# Antibody Interface Chemistry against the Immunity Protein CdiI

The target was the immunity protein CdiI from *Burkholderia pseudomallei*.

Target sequence: MNIDLQRRYDSSDDFFSLGGSVVMKLSADAAIAVCERAGQHGLVVARIEGGIWHFPGFEARLDCIWDGIDPPVDVGVAEQNNLAAAEFVRSESQEHDVFVVTAPEITGW

Starting antibody Fv, with the heavy and light chains each numbered sequentially: VH: EVQLVQSGAEVKKPGSSVKVSCKASGGNFSNKYDSWVRQAPGQGLEWMGGIYLISGDTNYAQKFQGRVTITADESTSTAYMELSSLRSEDTAVYYCARFPFYYSYEDDVEVSWGQGTLVTVSS VL: NFMLTQPHSVSESPGKTVTISCTRSSGSIGSSFVYWYQQRPGSAPTTVIYRNNKRPSGVPDRFSGSIDSSSNSASLTISGLKTEDEADYYCQSSDNSLDALVFGGGTKLTVL

Folding the sequences together gives this model.
Amino acid sequence: MNIDLQRRYDSSDDFFSLGGSVVMKLSADAAIAVCERAGQHGLVVARIEGGIWHFPGFEARLDCIWDGIDPPVDVGVAEQNNLAAAEFVRSESQEHDVFVVTAPEITGW
Amino acid sequence: EVQLVQSGAEVKKPGSSVKVSCKASGGNFSNKYDSWVRQAPGQGLEWMGGIYLISGDTNYAQKFQGRVTITADESTSTAYMELSSLRSEDTAVYYCARFPFYYSYEDDVEVSWGQGTLVTVSS
Amino acid sequence: NFMLTQPHSVSESPGKTVTISCTRSSGSIGSSFVYWYQQRPGSAPTTVIYRNNKRPSGVPDRFSGSIDSSSNSASLTISGLKTEDEADYYCQSSDNSLDALVFGGGTKLTVL
């Protein structure tokens, strides 16, 4: 397995190169970058689930969930959706520092 | 209940190495972080490092960097701590402690401790 | 790393209440979970409080944990003290920026 399910990743490059959708745990900064760059990779952000990092583990939080639009969608709709996803992470980063991003292809699951 | 059982006491000479094992008698091995903590006679608890049991990723306290190696064997549900270049001040009881990795606020999981392994370093 | 400072010792009579403090030197006490461990002489530590204020099964409800952001500290409170509570108590937290566990210096509780 190329993705470490027990690690928090700090780079959006890892998300795109390893296929991090659904499984990769990201820092707030990395998650913001994933959301902002998702369109360049043909992706739409369908869901974000956040929590709190308490080394050596993390606590999943039910009060940090965002649902975006499901594909298929056109590129313009995906871009607006993905920017809203980035803003959600930004606003939640005051109280949450780990994020899981679900980002299917714009053309469909 | 998960019970952590450690290997037996050891007497070592300065300059040698020791490898202490910590085996879980049940529960989920892969969702834990195995941490190693030592206690010199009459002293407090001192963190040495740990390992994520499924990924094998390690963290080491700065004081022990370069002398400690922590490994895991998923097939036997066992973690190991090896301390090299032993000195008399490494005489201590060595504990493993396992932390939950992933949990929700309502999960009822806690830290489990092994019984401890006395390592005596004497010439 | 930050430090966790505990009083070296506390004492109190059976039936009374004691509070053991655990003060974090830098960064917020609330940024990571605080654990409390009990260690009787000659024995391994056991967990009496996890994730700030939760009790493991088998730990009496007279043990409680709390966080105080204004003093940047955690506290272990033991009410209805019994002679069997005589032990060393350690708080422990984590430094998320260094991926390290941090233990307090320990507090010897004497029940007289």

All structures and effects on binding described here were computed predictions, best read as reasonable guesses rather than measurements.

## Heavy CDR3 and CDR1

The first variant placed valine in place of heavy Phe101, in CDR3, and was predicted to strengthen binding. The phenylalanine had rested against target Leu5, Gln6 and Phe58. Valine gave up that packing but kept the backbone hydrogen bond to Phe58, which lay in a target strand. The contacts did not explain the gain. This variant became the reference, the best design so far and the basis for further edits.

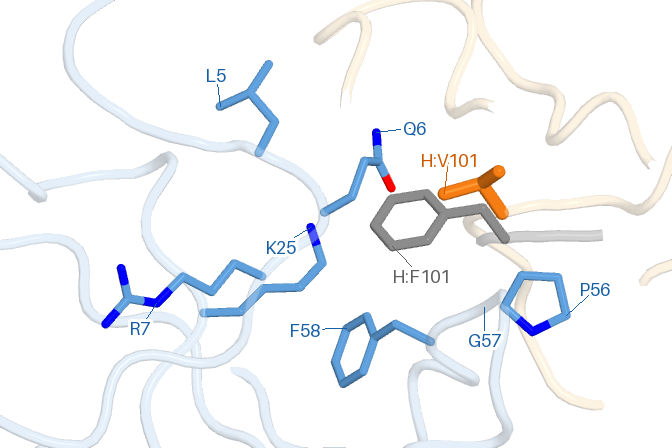
Valine (orange) in place of heavy Phe101 (gray), with target residues including Leu5, Gln6 and Phe58 in blue. The close-ups each come from a single predicted structure, whose polar contacts are dashed; a bond that most other predictions lack is treated as absent in the text.

Taken alone, phenylalanine in place of heavy Tyr33, in CDR1, was expected to give binding about as tight as the reference's. Both rings lay against target Phe55 and Pro56, suggesting that the hydroxyl added little on this nonpolar patch. Elsewhere, target Glu59 lost a salt bridge to light Arg51 and gained contact with heavy Tyr105. The edit was not kept.

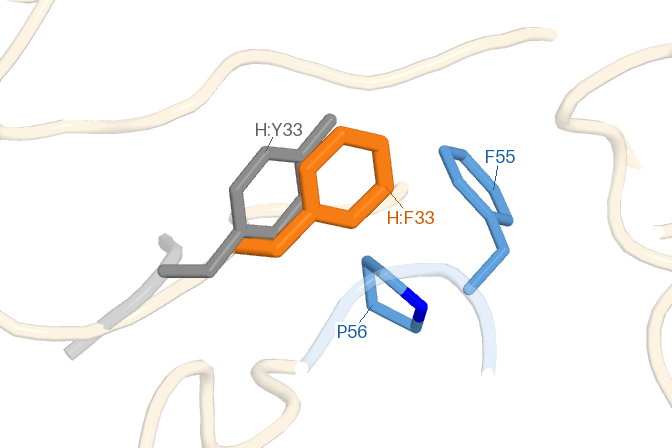
Phenylalanine in place of heavy Tyr33, with target Phe55 and Pro56.

Applied to heavy CDR3, valine in place of Glu106 was predicted to be slightly detrimental. The glutamate had only grazed target Leu62, and the shorter valine found no lasting contact. A nearby leucine was apparently not enough to reward this hydrophobic side chain, and glutamate stayed.

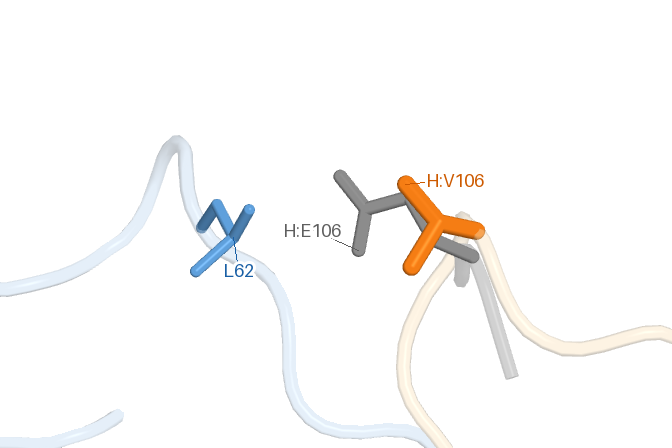
Valine in place of heavy Glu106, with target Leu62.

Carrying threonine in place of heavy Ser104, also in CDR3, the binder was modelled to bind slightly better. Serine had brushed target Ala60, whereas threonine brushed Glu59 and Leu62 as well. Its extra methyl group may have filled a little space there, although all these contacts were faint. This variant became the reference.

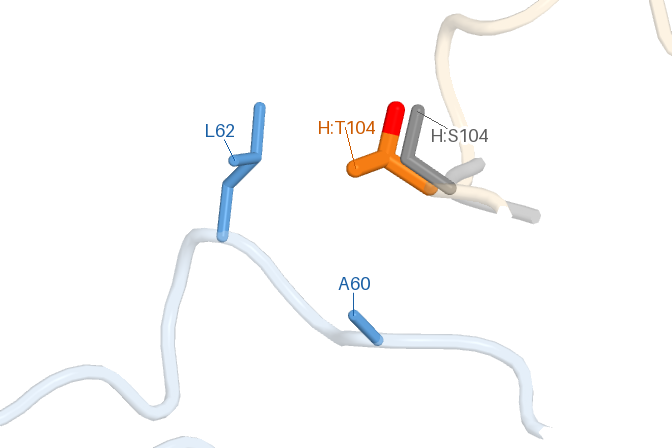
Threonine in place of heavy Ser104, with target Ala60 and Leu62.

## Both chains around target His54 to Ala60

Binding was next examined with aspartate in place of heavy Asn31 (CDR1), serine in place of heavy Ile54 (CDR2) and glutamate in place of light Asp99 (CDR3), and the prediction was parity with the reference. Heavy position 31 had no stable contact before or after. The serine formed a hydrogen bond to target Gln6 where isoleucine had made no lasting contact, and both acids at light position 99 lay against target Phe55. A new hydrogen bond often just replaces one to water, which may be why it brought no evident benefit. None of the edits was kept.

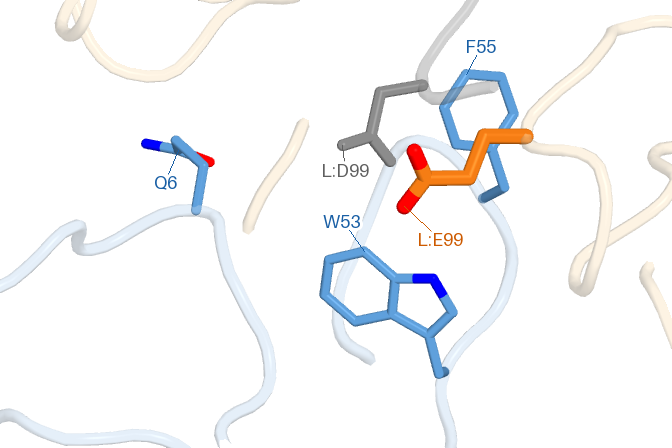
Glutamate in place of light Asp99, with target Gln6, Trp53 and Phe55.

On its own, glutamate in place of light Asp99 left predicted binding as it was. The longer acid still rested on target Phe55, and heavy Tyr105 picked up contact with target Glu59. The site seemed to accept an extra methylene group without profiting from it, and the reference stood.

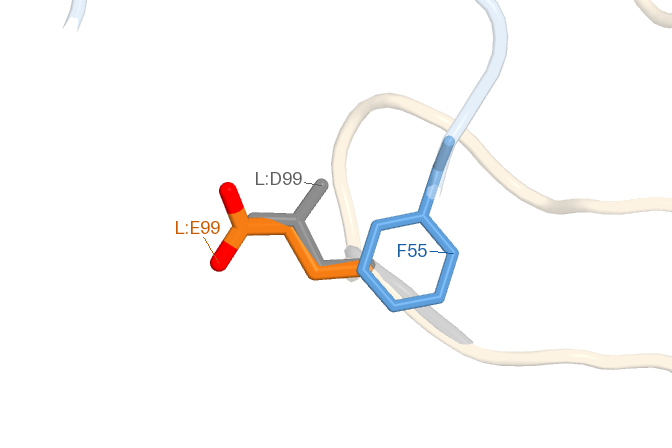
Glutamate in place of light Asp99 beside target Phe55, with the old binder overlaid on the new pose.

As a single edit, threonine in place of light Ser32, in CDR1, was expected to match the reference in binding. A glancing contact with target His54 became real packing, and heavy Glu106 settled against target Leu62. The added contact brought no discernible advantage, so serine stayed.

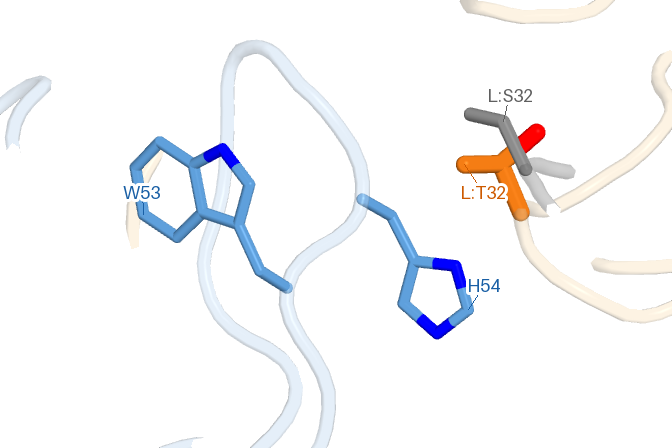
Threonine in place of light Ser32, with target Trp53 and His54.

Applied together, alanine in place of heavy Thr58 (CDR2), proline in place of heavy Tyr103 (CDR3) and glutamate in place of light Asp99 were predicted to be detrimental. Heavy position 58 made no lasting contact either way, and light position 99 remained on target Phe55. Heavy Tyr103, however, had formed backbone hydrogen bonds with target Phe58 and Ala60 while packing against Phe58 and Glu59. Proline merely skimmed Phe58. Neighbouring heavy Tyr102 left target Ala60 and engaged target Lys25 and the Leu5 backbone.

Proline lacks an amide hydrogen and restricts backbone shape, so disrupted pairing with the target strand was the likeliest cause, though that edit was not isolated. The variant was dropped.

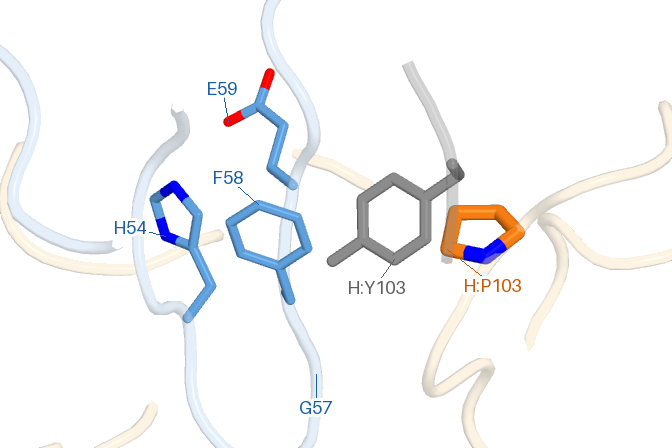
Proline in place of heavy Tyr103, with target His54, Gly57, Phe58 and Glu59.

With tryptophan in place of light Asp99, the binder was modelled to bind like the reference. The large indole kept the contact with target Phe55 and extended to Arg7 and Trp53, while light Phe33 lost its packing against target Glu59. Reaching more of the target did not translate into a gain, and the edit was set aside.

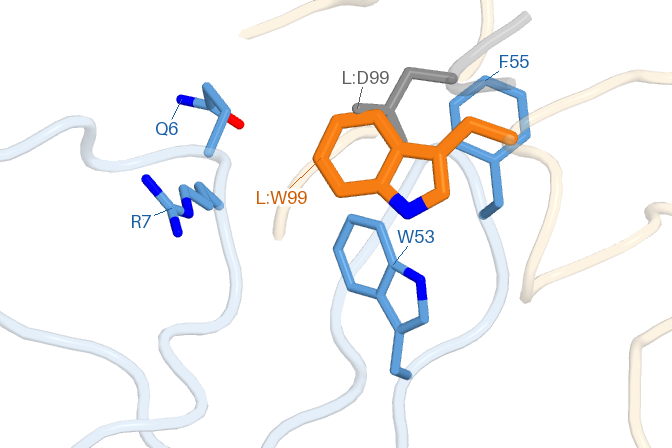
Tryptophan in place of light Asp99, with target Gln6, Arg7, Trp53 and Phe55.

For serine in place of light Asp99, the computed result was parity with the reference. Serine lay against target Phe55 just as aspartate had. In this reference, the position appeared to need neither negative charge nor bulk. Aspartate was retained.

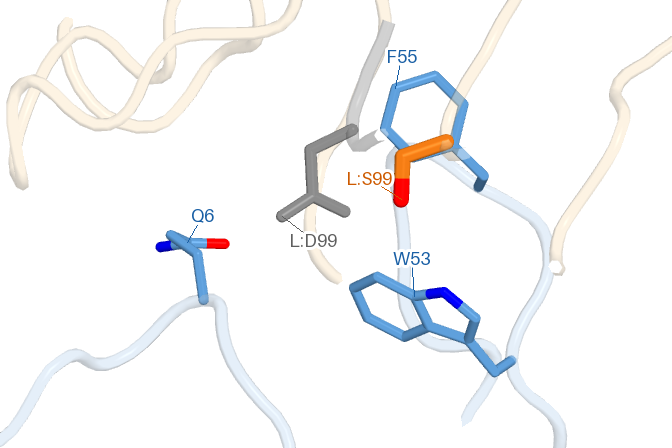
Serine in place of light Asp99, with target Gln6, Trp53 and Phe55.

In the heavy chain, alanine in place of Tyr33, methionine in place of Tyr102 and methionine in place of Glu106 together weakened predicted binding. Alanine still reached target Pro56 but lost Phe55. Heavy Met102 kept target Phe58 but lost Ala60, and heavy Met106 lost the faint touch on target Leu62. Removing two aromatic rings plausibly thinned the packing, but the loss could not be assigned to any one edit. The reference was unchanged.

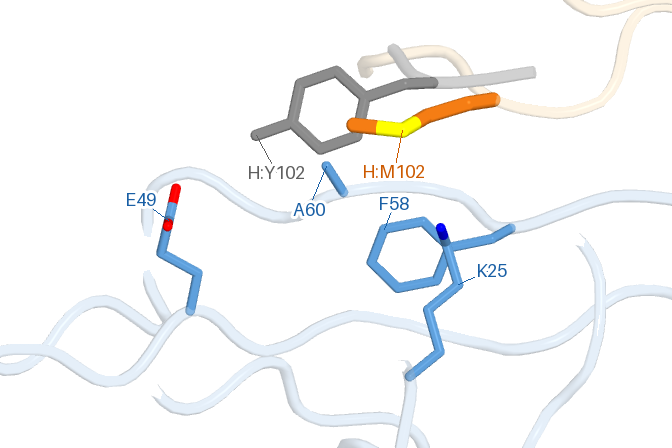
Methionine in place of heavy Tyr102, with target Lys25, Glu49, Phe58 and Ala60.

## The target's N-terminal loop and its neighbours

Taken alone, glutamate in place of heavy Asp57, in CDR2, was expected to leave binding about as tight as before. The aspartate had sat near target Asp4, one negative charge beside another, while glutamate made no persistent contact. Heavy Tyr102 and Glu106 gained packing on target Lys25 and Leu62, respectively, and light Asn96 lost its hold on target Trp53. Exchanging acids offered target Asp4 no attraction, which may account for the result. The edit was not kept.

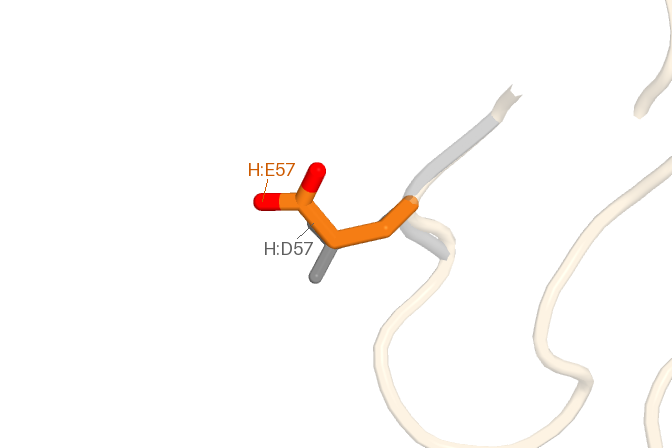
Glutamate in place of heavy Asp57, with the old binder overlaid on the new pose and no target residue near enough to draw.

Applied jointly to the heavy chain, aspartate in place of Asn31, arginine in place of Asp57 and phenylalanine in place of Val101 were predicted to be beneficial. Arginine replaced the like-charge pairing with a salt bridge to target Asp4 and hydrogen-bonded to the backbone of target Gln6. Nearby, heavy Ile54 and Ser55 gained hydrogen bonds from their backbones to that glutamine, and Ile54 packed against it. Heavy Asp31 only grazed it.

The restored heavy Phe101 kept the backbone bond to target Phe58 and nestled among target Leu5, Gln6, Lys25, Trp53, Gly57 and Phe58, a broader seat than it had at the start. Light Phe33 and Asn96 lost packing on target Glu59 and Trp53, respectively. Charge complementarity was an appealing explanation, since valine had earlier outperformed phenylalanine, but this variant could not separate the contributions. It became the reference with all three edits.

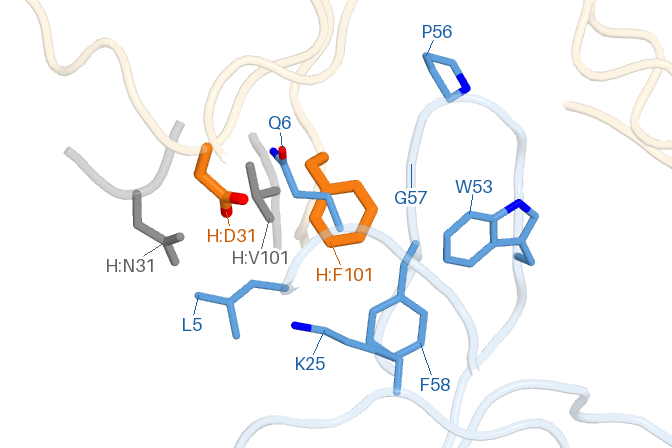
Phenylalanine in place of heavy Val101 and aspartate in place of heavy Asn31, with target residues including Leu5, Gln6, Lys25, Trp53 and Phe58.

Carrying leucine in place of light Asn96, in CDR3, the binder was modelled to bind much like the reference. A hydrogen bond to the backbone of target Phe55 gave way to packing on His54 and Phe55. Heavy Ser30 also gained a backbone hydrogen bond to target Gln6, and heavy Tyr103 met target Gly57. The new contacts may have roughly offset the lost bond. Asparagine stayed.

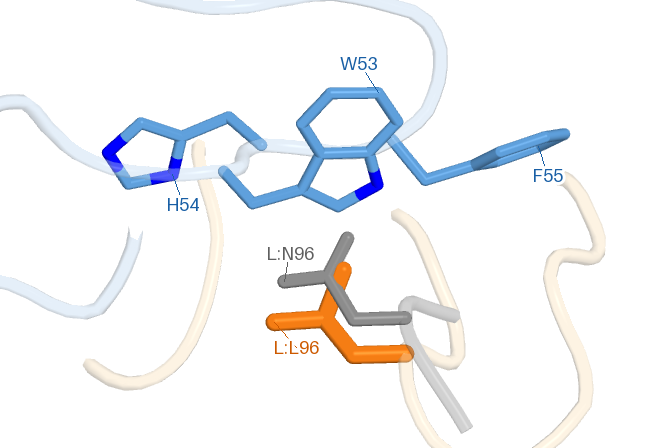
Leucine in place of light Asn96, with target Trp53, His54 and Phe55.

Binding was then examined with glutamate in place of heavy Arg57, and the prediction was a large loss. The salt bridge to target Asp4 became a meeting of like charges, and the bond to the target Gln6 backbone disappeared. Heavy Ile54 and Ser55 also lost their backbone bonds to Gln6, along with the isoleucine's packing. New contacts, including a different hydrogen bond from heavy Ser55 to that glutamine, evidently did not compensate.

This single edit supported the charge explanation: the two acids had performed alike here, while arginine far outperformed glutamate. Arginine was retained.

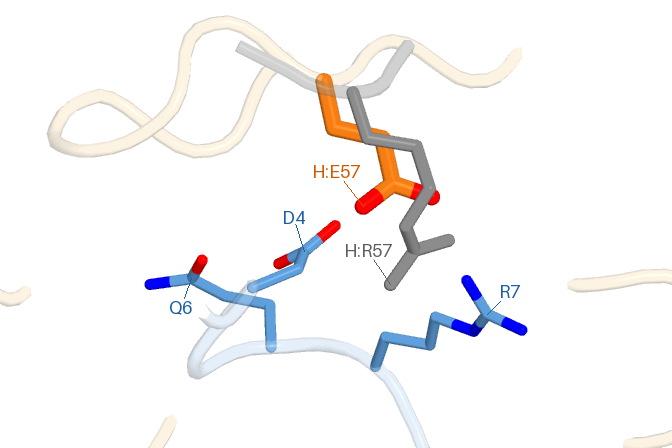
Glutamate in place of heavy Arg57, with target Asp4, Gln6 and Arg7.

In light CDR3, tyrosine in place of Asp99 greatly weakened predicted binding. Tyrosine still lay against target Phe55, so the local contact did not explain the loss. Farther away, heavy Ile54 and Ser55 lost their backbone bonds to target Gln6, and the isoleucine shifted its packing to target Leu5. Heavy Arg57 gained packing on target Gln6, and heavy Tyr102 a hydrogen bond to target Glu49.

Bulk alone was a poor explanation, because tryptophan had been tolerated, albeit in an earlier reference. Possibly tyrosine disturbed a heavy CDR2 arrangement that the earlier reference had lacked. The edit was dropped.

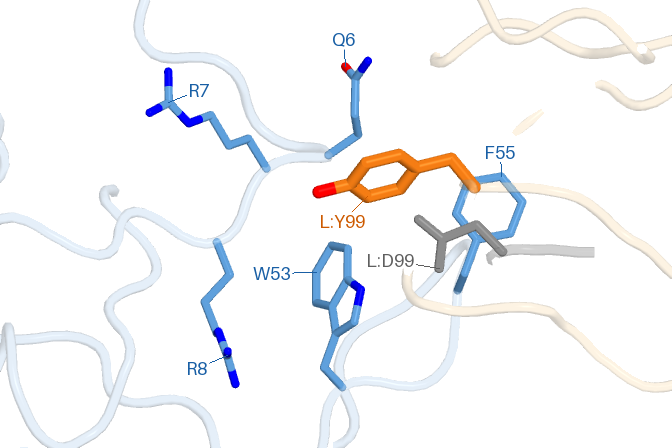
Tyrosine in place of light Asp99, with target Gln6, Arg7, Arg8, Trp53 and Phe55.

By itself, histidine in place of heavy Phe101 was expected to loosen binding. Histidine kept the backbone bond to target Phe58 and added a hydrogen bond to the Pro56 backbone, but its packing shrank to Gln6 and Trp53. Among other shifts, light Arg51 lost its salt bridge to target Glu59. Since the smaller valine had served well earlier, polarity in a largely hydrophobic site seemed a better explanation than size. Phenylalanine stayed.

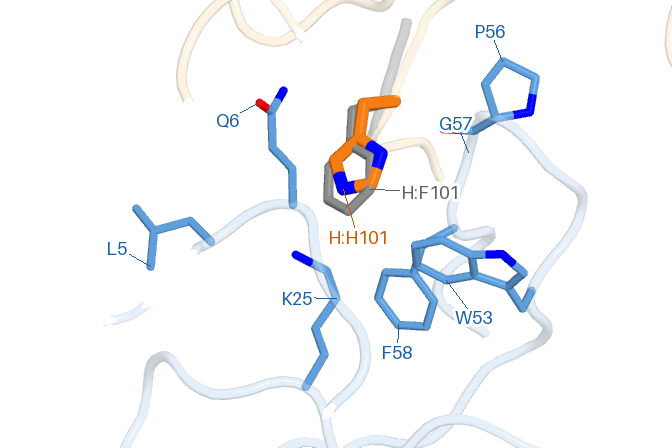
Histidine in place of heavy Phe101, with target residues including Gln6, Trp53, Pro56 and Phe58.

## Heavy-chain contacts at target Phe55 and Glu59

Applied to heavy CDR2, phenylalanine in place of Asn59 was predicted to be neutral. Both side chains rested against target Phe55, and heavy Tyr103 gained contact with target Gly57. Several binder residues already surrounded target Phe55, perhaps leaving another ring little to add. The edit was not kept.

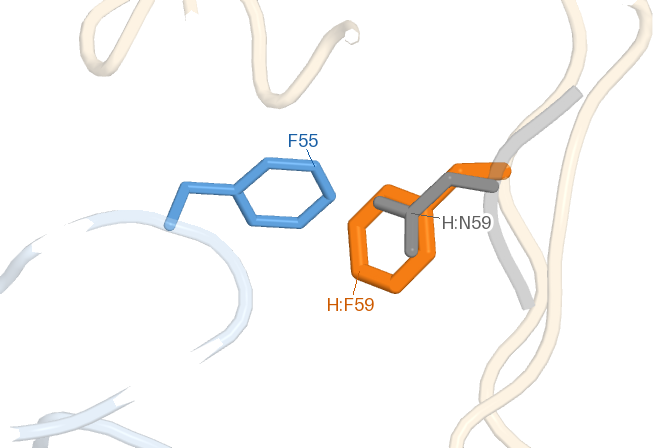
Phenylalanine in place of heavy Asn59, with target Phe55.

With leucine in place of heavy Tyr105, in CDR3, the binder was modelled to bind like the reference. Tyrosine had skimmed target Glu59 and Ala60, whereas leucine packed against Glu59 and Arg61. Packing on target Gln6 also passed from heavy Ile54 to Ser55. Charged neighbours probably offered leucine little hydrophobic reward, and the reference stood.

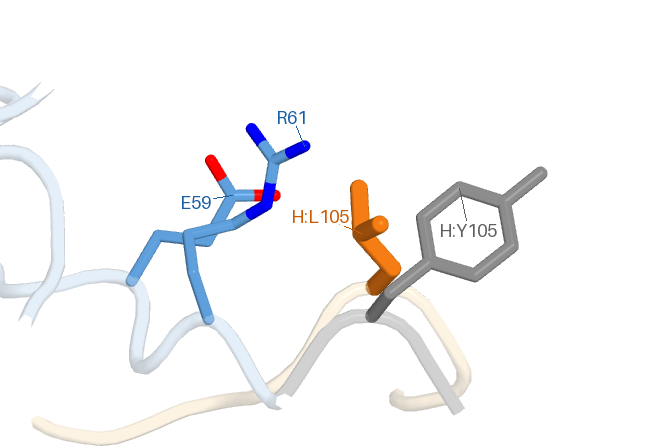
Leucine in place of heavy Tyr105, with target Glu59 and Arg61.

## The whole interface

The best design overall carried three heavy-chain edits: aspartate in place of Asn31, arginine in place of Asp57 and threonine in place of Ser104. Heavy position 101 had returned to phenylalanine, and the light chain was unchanged. This design was predicted to bind far better than the start, with moderate confidence in its modelled interface.

Final sequence: VH: EVQLVQSGAEVKKPGSSVKVSCKASGGNFSDKYDSWVRQAPGQGLEWMGGIYLISGRTNYAQKFQGRVTITADESTSTAYMELSSLRSEDTAVYYCARFPFYYTYEDDVEVSWGQGTLVTVSS VL: NFMLTQPHSVSESPGKTVTISCTRSSGSIGSSFVYWYQQRPGSAPTTVIYRNNKRPSGVPDRFSGSIDSSSNSASLTISGLKTEDEADYYCQSSDNSLDALVFGGGTKLTVL

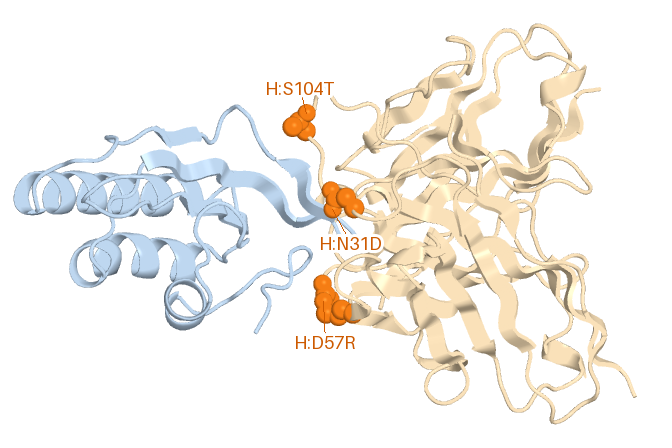
The whole final complex, with the target in pale blue, the binder in pale orange and side chains that differ from the start as orange spheres.

At the target's N-terminal loop, the predictions favored arginine at heavy position 57, opposite target Asp4, with the heavy CDR2 backbone holding target Gln6. Along the target strand, they favored backbone pairing of heavy positions 101 and 103 with target Phe58 and Ala60, a nonpolar side chain at heavy 101 and, slightly, threonine at heavy 104. Aromatic rings at heavy 33, 102 and 103 appeared worth keeping, though they were removed only in combined edits. Light Ser94, Asn96, Asp99 and Leu101 helped surround target Phe55, and light Arg51 paired with target Glu59.

The predictions argued against an acid at heavy 57, histidine at heavy 101, probably proline at heavy 103 and, mildly, valine at heavy 106. They also strongly disfavored tyrosine at light 99 in the final design, although that position had earlier accepted varied side chains. Extra packing at light 32, light 96 or heavy 105 brought no predicted gain. Overall, they favored complementary charge and intact backbone hydrogen bonds over simply touching more of the target.